The target is the DNA mismatch repair protein MutT from Schleiferiaceae.

Target sequence: MGKRFSIRVYAIIDLDSANHILATREFYKGVEMVKFPGGGMQWGEGIFDALHRELSEELGLELYDAEQFYVYEKPIISVFDPEISVIPIYYRVYPKQSFEIRNNEILQLLPLSVSESSINLLTFENDRQAMLYYLKNFSKK

Starting antibody Fv, with heavy chain (HC) and light chain (LC) each numbered sequentially: VH: EVKLVESEGGLVQPGSSMKFSCTASGFTFKYREMAWVRQVPGKGLEWVANINSNGLEIDYLDSLKSRFIISRDNAKNILYLQMSSLKSEDTATYYCARLPKKKFFRYWGQGTTLTVSS VL: DIVMTQSQKFMSTSVGDRVSVTCKASQNIYDEVAWYQQKPGQSPKALIYSASRRLSGVPDRFTGSGSGTDFTLTINNVQSEDLAYFCQQYDSLPLTFGGGTKLEIK

Structure prediction before any mutation:
Amino acid sequence: MGKRFSIRVYAIIDLDSANHILATREFYKGVEMVKFPGGGMQWGEGIFDALHRELSEELGLELYDAEQFYVYEKPIISVFDPEISVIPIYYRVYPKQSFEIRNNEILQLLPLSVSESSINLLTFENDRQAMLYYLKNFSKK
Amino acid sequence: EVKLVESEGGLVQPGSSMKFSCTASGFTFKYREMAWVRQVPGKGLEWVANINSNGLEIDYLDSLKSRFIISRDNAKNILYLQMSSLKSEDTATYYCARLPKKKFFRYWGQGTTLTVSS
Amino acid sequence: DIVMTQSQKFMSTSVGDRVSVTCKASQNIYDEVAWYQQKPGQSPKALIYSASRRLSGVPDRFTGSGSGTDFTLTINNVQSEDLAYFCQQYDSLPLTFGGGTKLEIK
């Protein structure tokens, strides 16, 4: 394998009148993680293909549009594989008309309030910084 | 409803080739990782191969890699297993399966039986 | 390759009993184990993943436990249709299964 980059695409999904956004709780090798939904791009995949695939698998969600708003700029080495350097890219996503929140049998869905009080609930610094950027630039007060 | 239906099995002689197909419905096939798993009489379950959603990332059981080819047609929602140079050890029930990112086999087809015998 | 060992190939039991099926991995696989049930003439059915997490539609009489190398599937209130159980690790390739444990219902 050797040292490589992983492009990770993540979504901020506004659940209501911008009062809550969606996070997930999942376990990986016994470690609990609270993060934004998404995952790694596969070889030969476009970014929107990856967003659709990840959100379909995790949330049963279909999108009519997505809008990139943040790229985490500091270095990340994967906690689980030290040969992977992670590049997280964040999107605001716009679900199709018939969106309903559904728990995946593997992931727990967690609404987070759109406020600074929710930031420390996120496990990873890149998600916290994306949330901060979202609050400063897109949240309604 | 997730549904996976394997093609008809058969009896073949050693050295023959065989191709199984698996027709998928009830989910967005092009977004899901798929697999073949076989069950050898009296011995149990053996993983054969995985193929990712777009067909570009494939893993095989090493002992089968030279003779077995997994592929998919996302336009038709069909998973394939091409088997060549068949041996008596390949006698098994073959299952089409779907798996999440955690690589356990969440959904299984009904199975199709290959018998390799002279 | 990670070997999954189910040391009891057969277990005698009765309807209503509590039974524990064990599975041992040849190395640490954390919680990355799944359990399957198979009835005669049917395909396997996934019950549990991540050692202890039940899948949708699986009765709560099935519980999984363990971590590291030692894993247990506990079946409460055994039913007449409870026949064969397999463990599977997904920590690393190749994906491997235990040899299975068959329940002989008296």

All structures and changes in binding described here are computed predictions, not measurements.

## Candidate 1: HC 106

HC R106->Y is predicted to impair binding relative to the starting design, which remains the baseline. In CDR-H3, the arginine rests against target E105 and forms a salt bridge with it. Tyrosine keeps the packing but has no positive charge to offer the glutamate. LC L55 also loses its packing against E105, and LC S56 a hydrogen bond to it, so the salt bridge may help hold E105 where both chains can reach it.

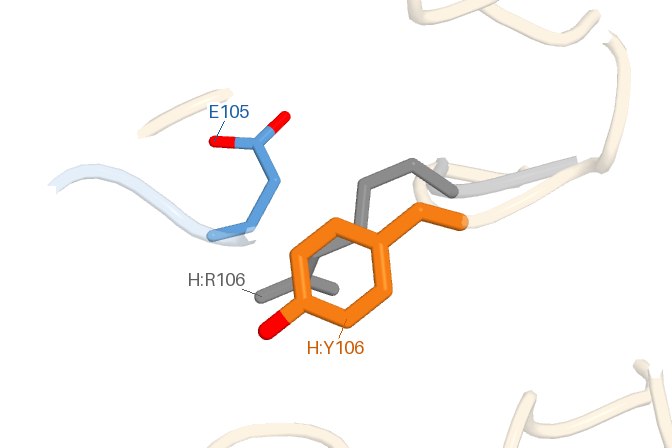
HC R106->Y is shown beside target E105, with the old side chain in gray, the new one in orange and the target in blue. These views use one predicted model apiece and draw its polar contacts as dashes; only those that persist from model to model count as bonds in the text.

## Candidate 2: HC 53 and 102

With HC S53->Y and HC K102->S, predicted binding is far weaker. In the baseline, HC S53 in CDR-H2 hydrogen-bonds to target Q42, while HC K102 in CDR-H3 bonds to the backbone of target F27 and lies against I106. The mutant cannot be placed reliably on the target, so its contacts are unknown, and neither mutation can be singled out.

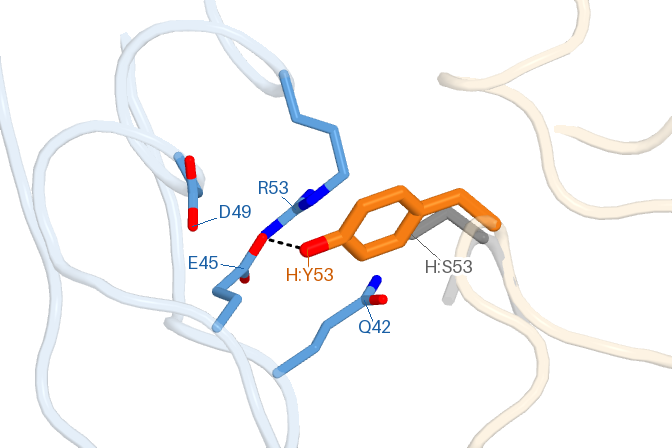
HC S53->Y is shown with target Q42, E45, D49 and R53.

## Candidate 3: HC 32 and 100

The pair HC R32->D and HC P100->R ranks lower than the baseline. In CDR-H1, an arginine lying against target E57 becomes an aspartate, bringing negative charges close together. In CDR-H3, the proline's packing on target I106 gives way to an arginine hydrogen bond with the E57 backbone. HC Y31 also gains a bond to target H52. Repulsion and lost packing plausibly outweigh these gains, though their shares are unclear.

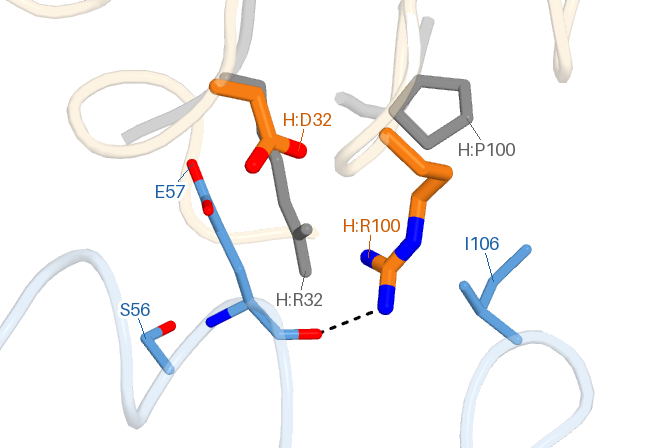
HC R32->D and HC P100->R appear with target S56, E57 and I106.

## Candidate 4: HC 31

HC Y31->S is predicted to impair binding severely. The CDR-H1 tyrosine lies against H52, R53 and S56 on a target helix. No dependable structure emerges for the mutant complex, but a reasonable inference is that serine is too small and polar to cover this surface.

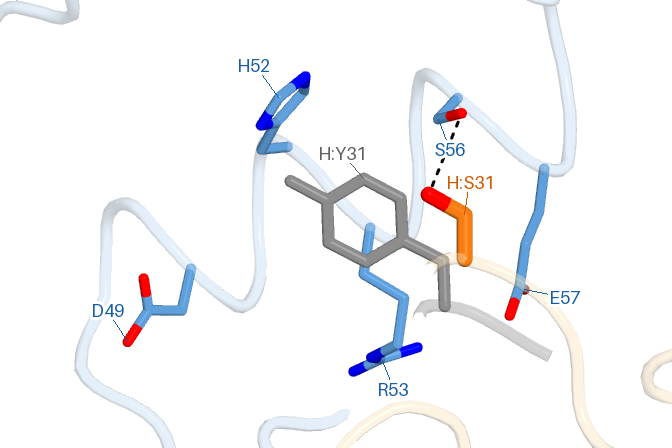
HC Y31->S is shown with target D49, H52, R53, S56 and E57.

## Candidate 5: HC 100 and 104

Combining HC P100->R with HC F104->M gives weaker predicted binding, so the starting design still stands. Both original CDR-H3 residues press against target I106. The new arginine only grazes target E57, E105 and I106, and the methionine finds no lasting contact. HC K102 also loses its bond to the target F27 backbone. New hydrogen bonds from HC E33 to target Q42 and from HC N54 to the target G44 backbone apparently cannot replace the nonpolar cover over I106.

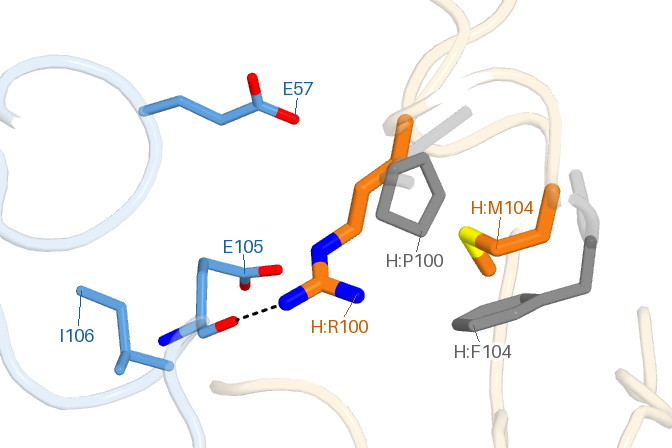
HC P100->R and HC F104->M appear with target E57, E105 and I106.

## Candidate 6: HC 102 and LC 49

HC K102->R together with LC Y49->N is predicted to improve binding, and this becomes the baseline. Arginine preserves the lysine's contacts with the target F27 backbone and I106, and adds a salt bridge to target E26 and packing against Y28. Its broad, flat charged group suits a site with both an acid and an aromatic ring.

The framework tyrosine had packed against target I106 and bonded to the backbones of E105 and I106, whereas asparagine only brushes them. LC R53 also loses contact with target F27. The contacts point to the arginine as the source of the gain, but neither mutation is tested alone.

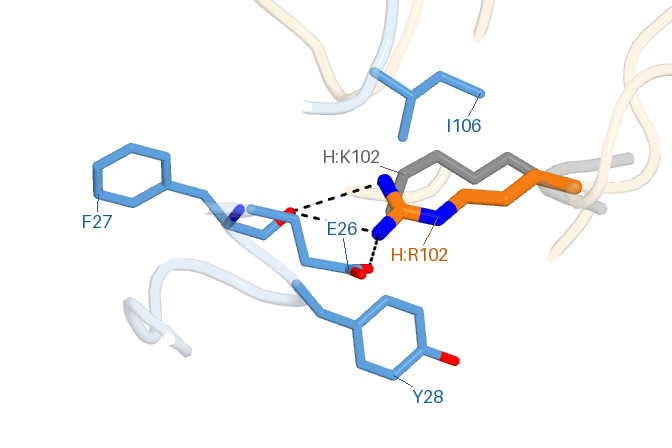
HC K102->R is shown with target E26, F27, Y28 and I106.

## Candidate 7: LC 32

LC E32->R ranks far lower than the new baseline. The CDR-L1 glutamate lies against target K29, while the arginine packs against and hydrogen-bonds to target Y28. HC R102 loses its own contact with Y28, and LC S56 loses a bond to target E105, although LC N49 and LC R53 gain bonds to the target backbone. The charge reversal probably removes a favorable partner for K29 and sets up competition for Y28.

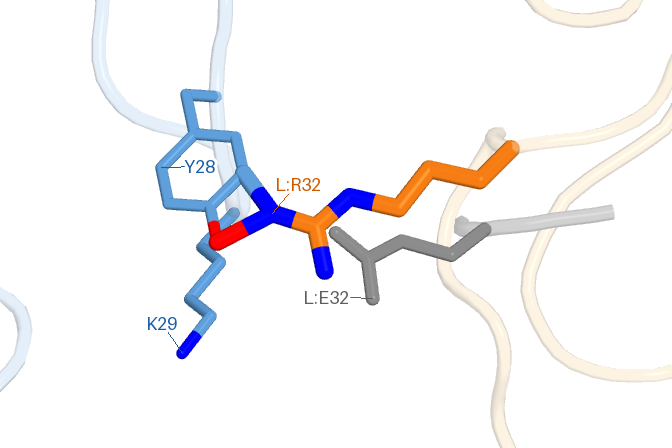
LC E32->R is shown beside target Y28 and K29.

## Candidate 8: HC 53

On its own, HC S53->Y weakens predicted binding and is not kept. Tyrosine trades the serine's hydrogen bond to target Q42 for one to E45, and packs against target Q42, E45 and R53. Elsewhere, LC N49 gains a bond to the target E105 backbone, while LC S56 stops packing against that residue. The contacts do not readily explain the decline: touching more of the target need not make a design better.

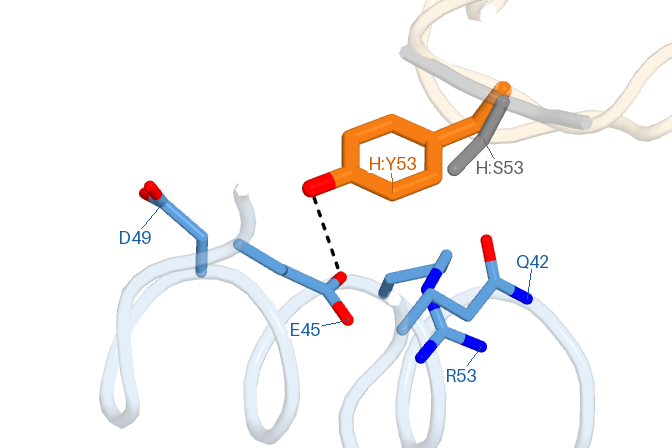
HC S53->Y appears among target Q42, E45, D49 and R53.

## Candidate 9: HC 31

With HC Y31->L, predicted binding is stronger, and the mutation joins the baseline. Of the tyrosine's helix contacts, leucine keeps only target R53 in this model. Its neighbor HC R32 shifts from packing against target E57 to hydrogen-bonding with target S56. HC E57 now rests against target Q42, HC S53 loses its bond to Q42, and LC N49 bonds to the target E105 backbone. Given the serine result, this position seems to need nonpolar bulk, with leucine perhaps letting its neighbors settle better than tyrosine does.

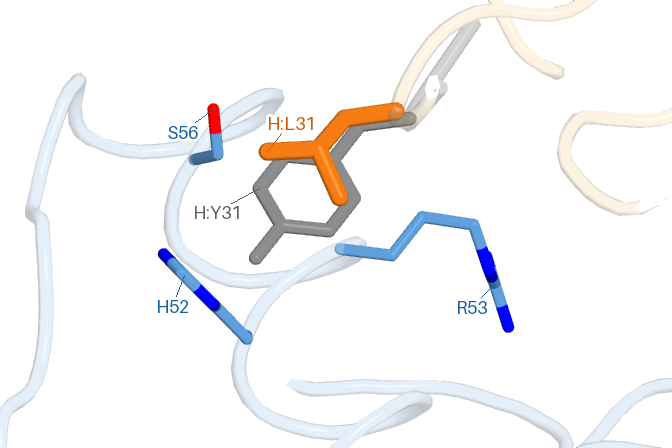
HC Y31->L is shown with target H52, R53 and S56.

## Candidate 10: LC 56

LC S56->A leaves predicted binding essentially unchanged, and the baseline keeps its serine. This CDR-L2 residue hydrogen-bonds to target E105 through both its backbone and its side chain. Alanine retains only the backbone bond, and HC R106 loses its packing against E105. The hydroxyl appears dispensable, perhaps because E105 has other partners.

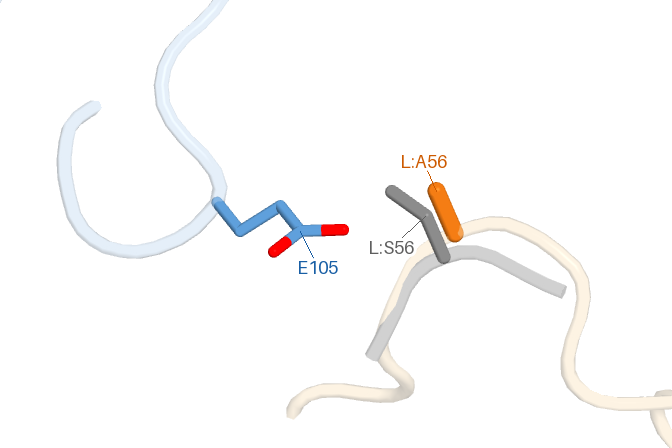
LC S56->A is shown beside target E105.

## Candidate 11: LC 91 and 92

The CDR-L3 pair LC D91->G and LC S92->E ranks higher, and both are carried forward. The aspartate's salt bridge with target K29 is replaced by a hydrogen bond from the glycine backbone. LC position 92 has no persistent target contact before or after. Glycine may let the loop fit around the lysine while glutamate preserves the local negative charge, but the contacts alone do not explain the gain or divide the credit.

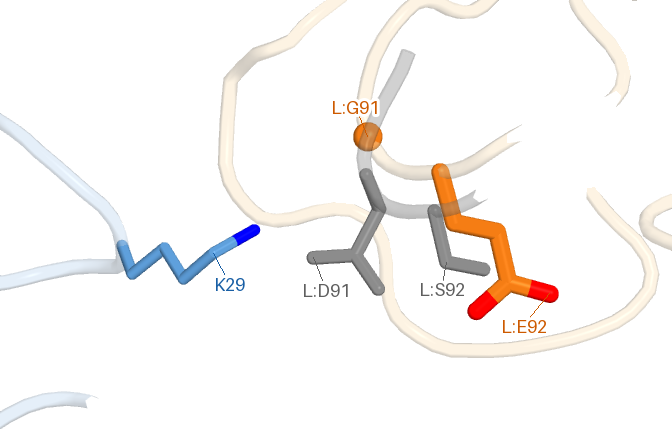
LC D91->G and LC S92->E appear with target K29.

## Candidate 12: HC 31

The reversion HC L31->Y makes predicted binding much weaker, so leucine stays. In the current baseline it touches target H52, R53 and E62, whereas tyrosine returns to target H52, R53 and S56. HC K101 also ends up near the like-charged target K35. This agrees with candidate 9 and suggests that the larger ring shifts how the antibody sits.

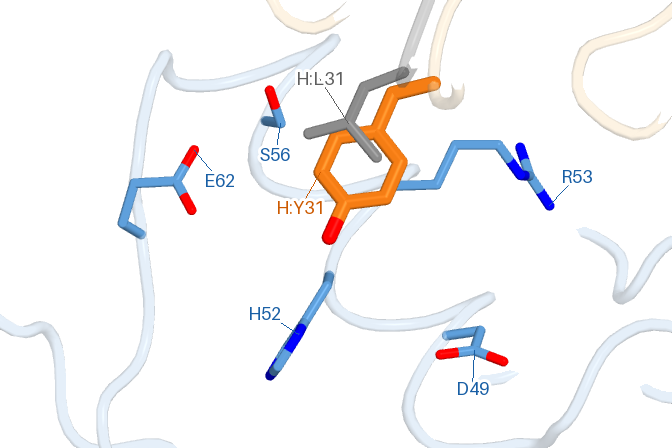
HC L31->Y is shown with target D49, H52, R53, S56 and E62.

## Candidate 13: HC 53 and 56

Together, HC S53->Y and HC L56->A in CDR-H2 are predicted to impair binding greatly. The serine now only skims target Q42, E45 and R53; tyrosine packs against them and bonds to E45. Alanine still touches target W43, though with less nonpolar surface than leucine offers, and HC L31 loses target H52. Crowding by tyrosine and thinner cover over W43 may both contribute, but the alanine is never tested separately.

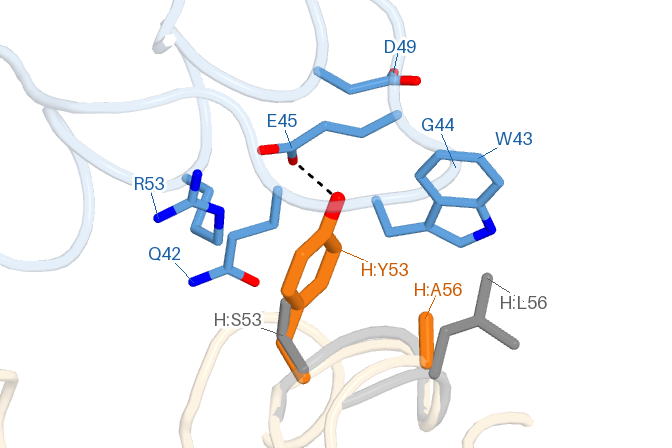
HC S53->Y and HC L56->A appear with target Q42, W43, G44, E45, D49 and R53.

## Candidate 14: HC 106 and LC 55

HC R106->G with LC L55->W ranks far lower than the baseline. Both original residues lie against target E105, the arginine also forming a salt bridge. Glycine makes no stable contact, and the CDR-L2 tryptophan rests on target N104 instead. HC P100 loses its packing on target I106, while HC R102 and LC R53 lose bonds to the backbones of target F27 and I106, respectively. As in candidate 1, loosening the hold on E105 seems to unsettle nearby contacts.

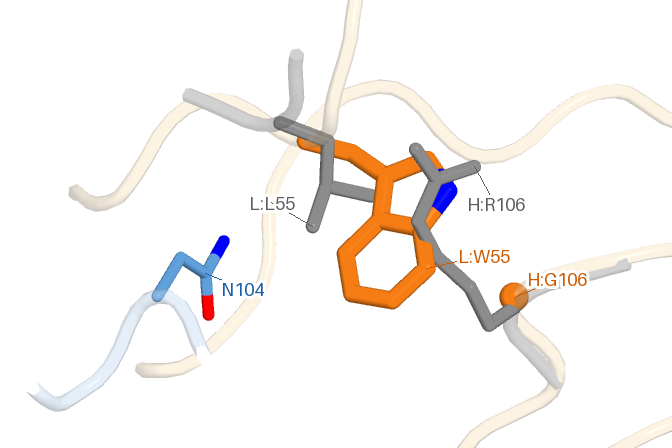
LC L55->W and HC R106->G are shown with target N104, the old binder overlaid on the new pose.

## What this target wants

The best design is candidate 11, carrying HC Y31->L, HC K102->R, LC Y49->N, LC D91->G and LC S92->E. Its predicted binding is far stronger than the starting design's, and its interface is modelled with confidence.

Final sequence: VH: EVKLVESEGGLVQPGSSMKFSCTASGFTFKLREMAWVRQVPGKGLEWVANINSNGLEIDYLDSLKSRFIISRDNAKNILYLQMSSLKSEDTATYYCARLPKRKFFRYWGQGTTLTVSS VL: DIVMTQSQKFMSTSVGDRVSVTCKASQNIYDEVAWYQQKPGQSPKALINSASRRLSGVPDRFTGSGSGTDFTLTINNVQSEDLAYFCQQYGELPLTFGGGTKLEIK

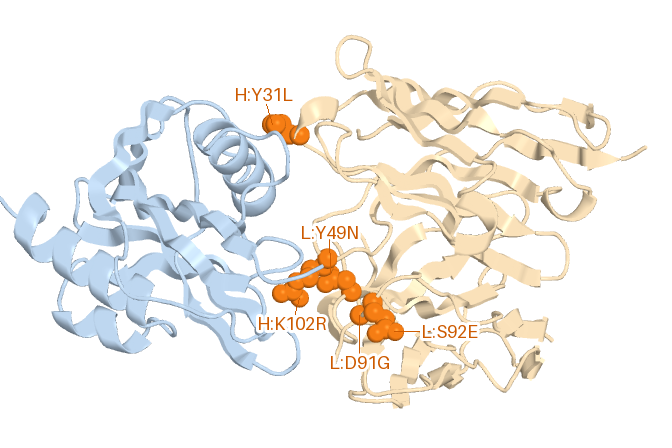
The whole final complex is shown with the target in pale blue, the binder in pale orange and side chains that differ from the start as orange spheres.

The predictions favor a positively charged CDR-H3 facing the target's glutamates: HC K101 pairs with E54 and E58, HC R102 with E26, and HC R106 with E105. They also favor nonpolar cover, with HC P100 and HC F104 on target I106, HC L56 on target W43, and leucine at HC 31 against the helix. Around target K29, the preferred arrangement is an acidic LC E32, which forms a salt bridge in the final model, with LC G91 and LC E92 as a pair. LC 56 accepts either serine or alanine.

The predictions disfavor serine or tyrosine at HC 31, tyrosine at HC 53, arginine at LC 32 and loss of arginine at HC 106. On the less direct evidence of paired mutations, they also argue against an acid at HC 32 and against trading the packing on target I106 for new polar contacts.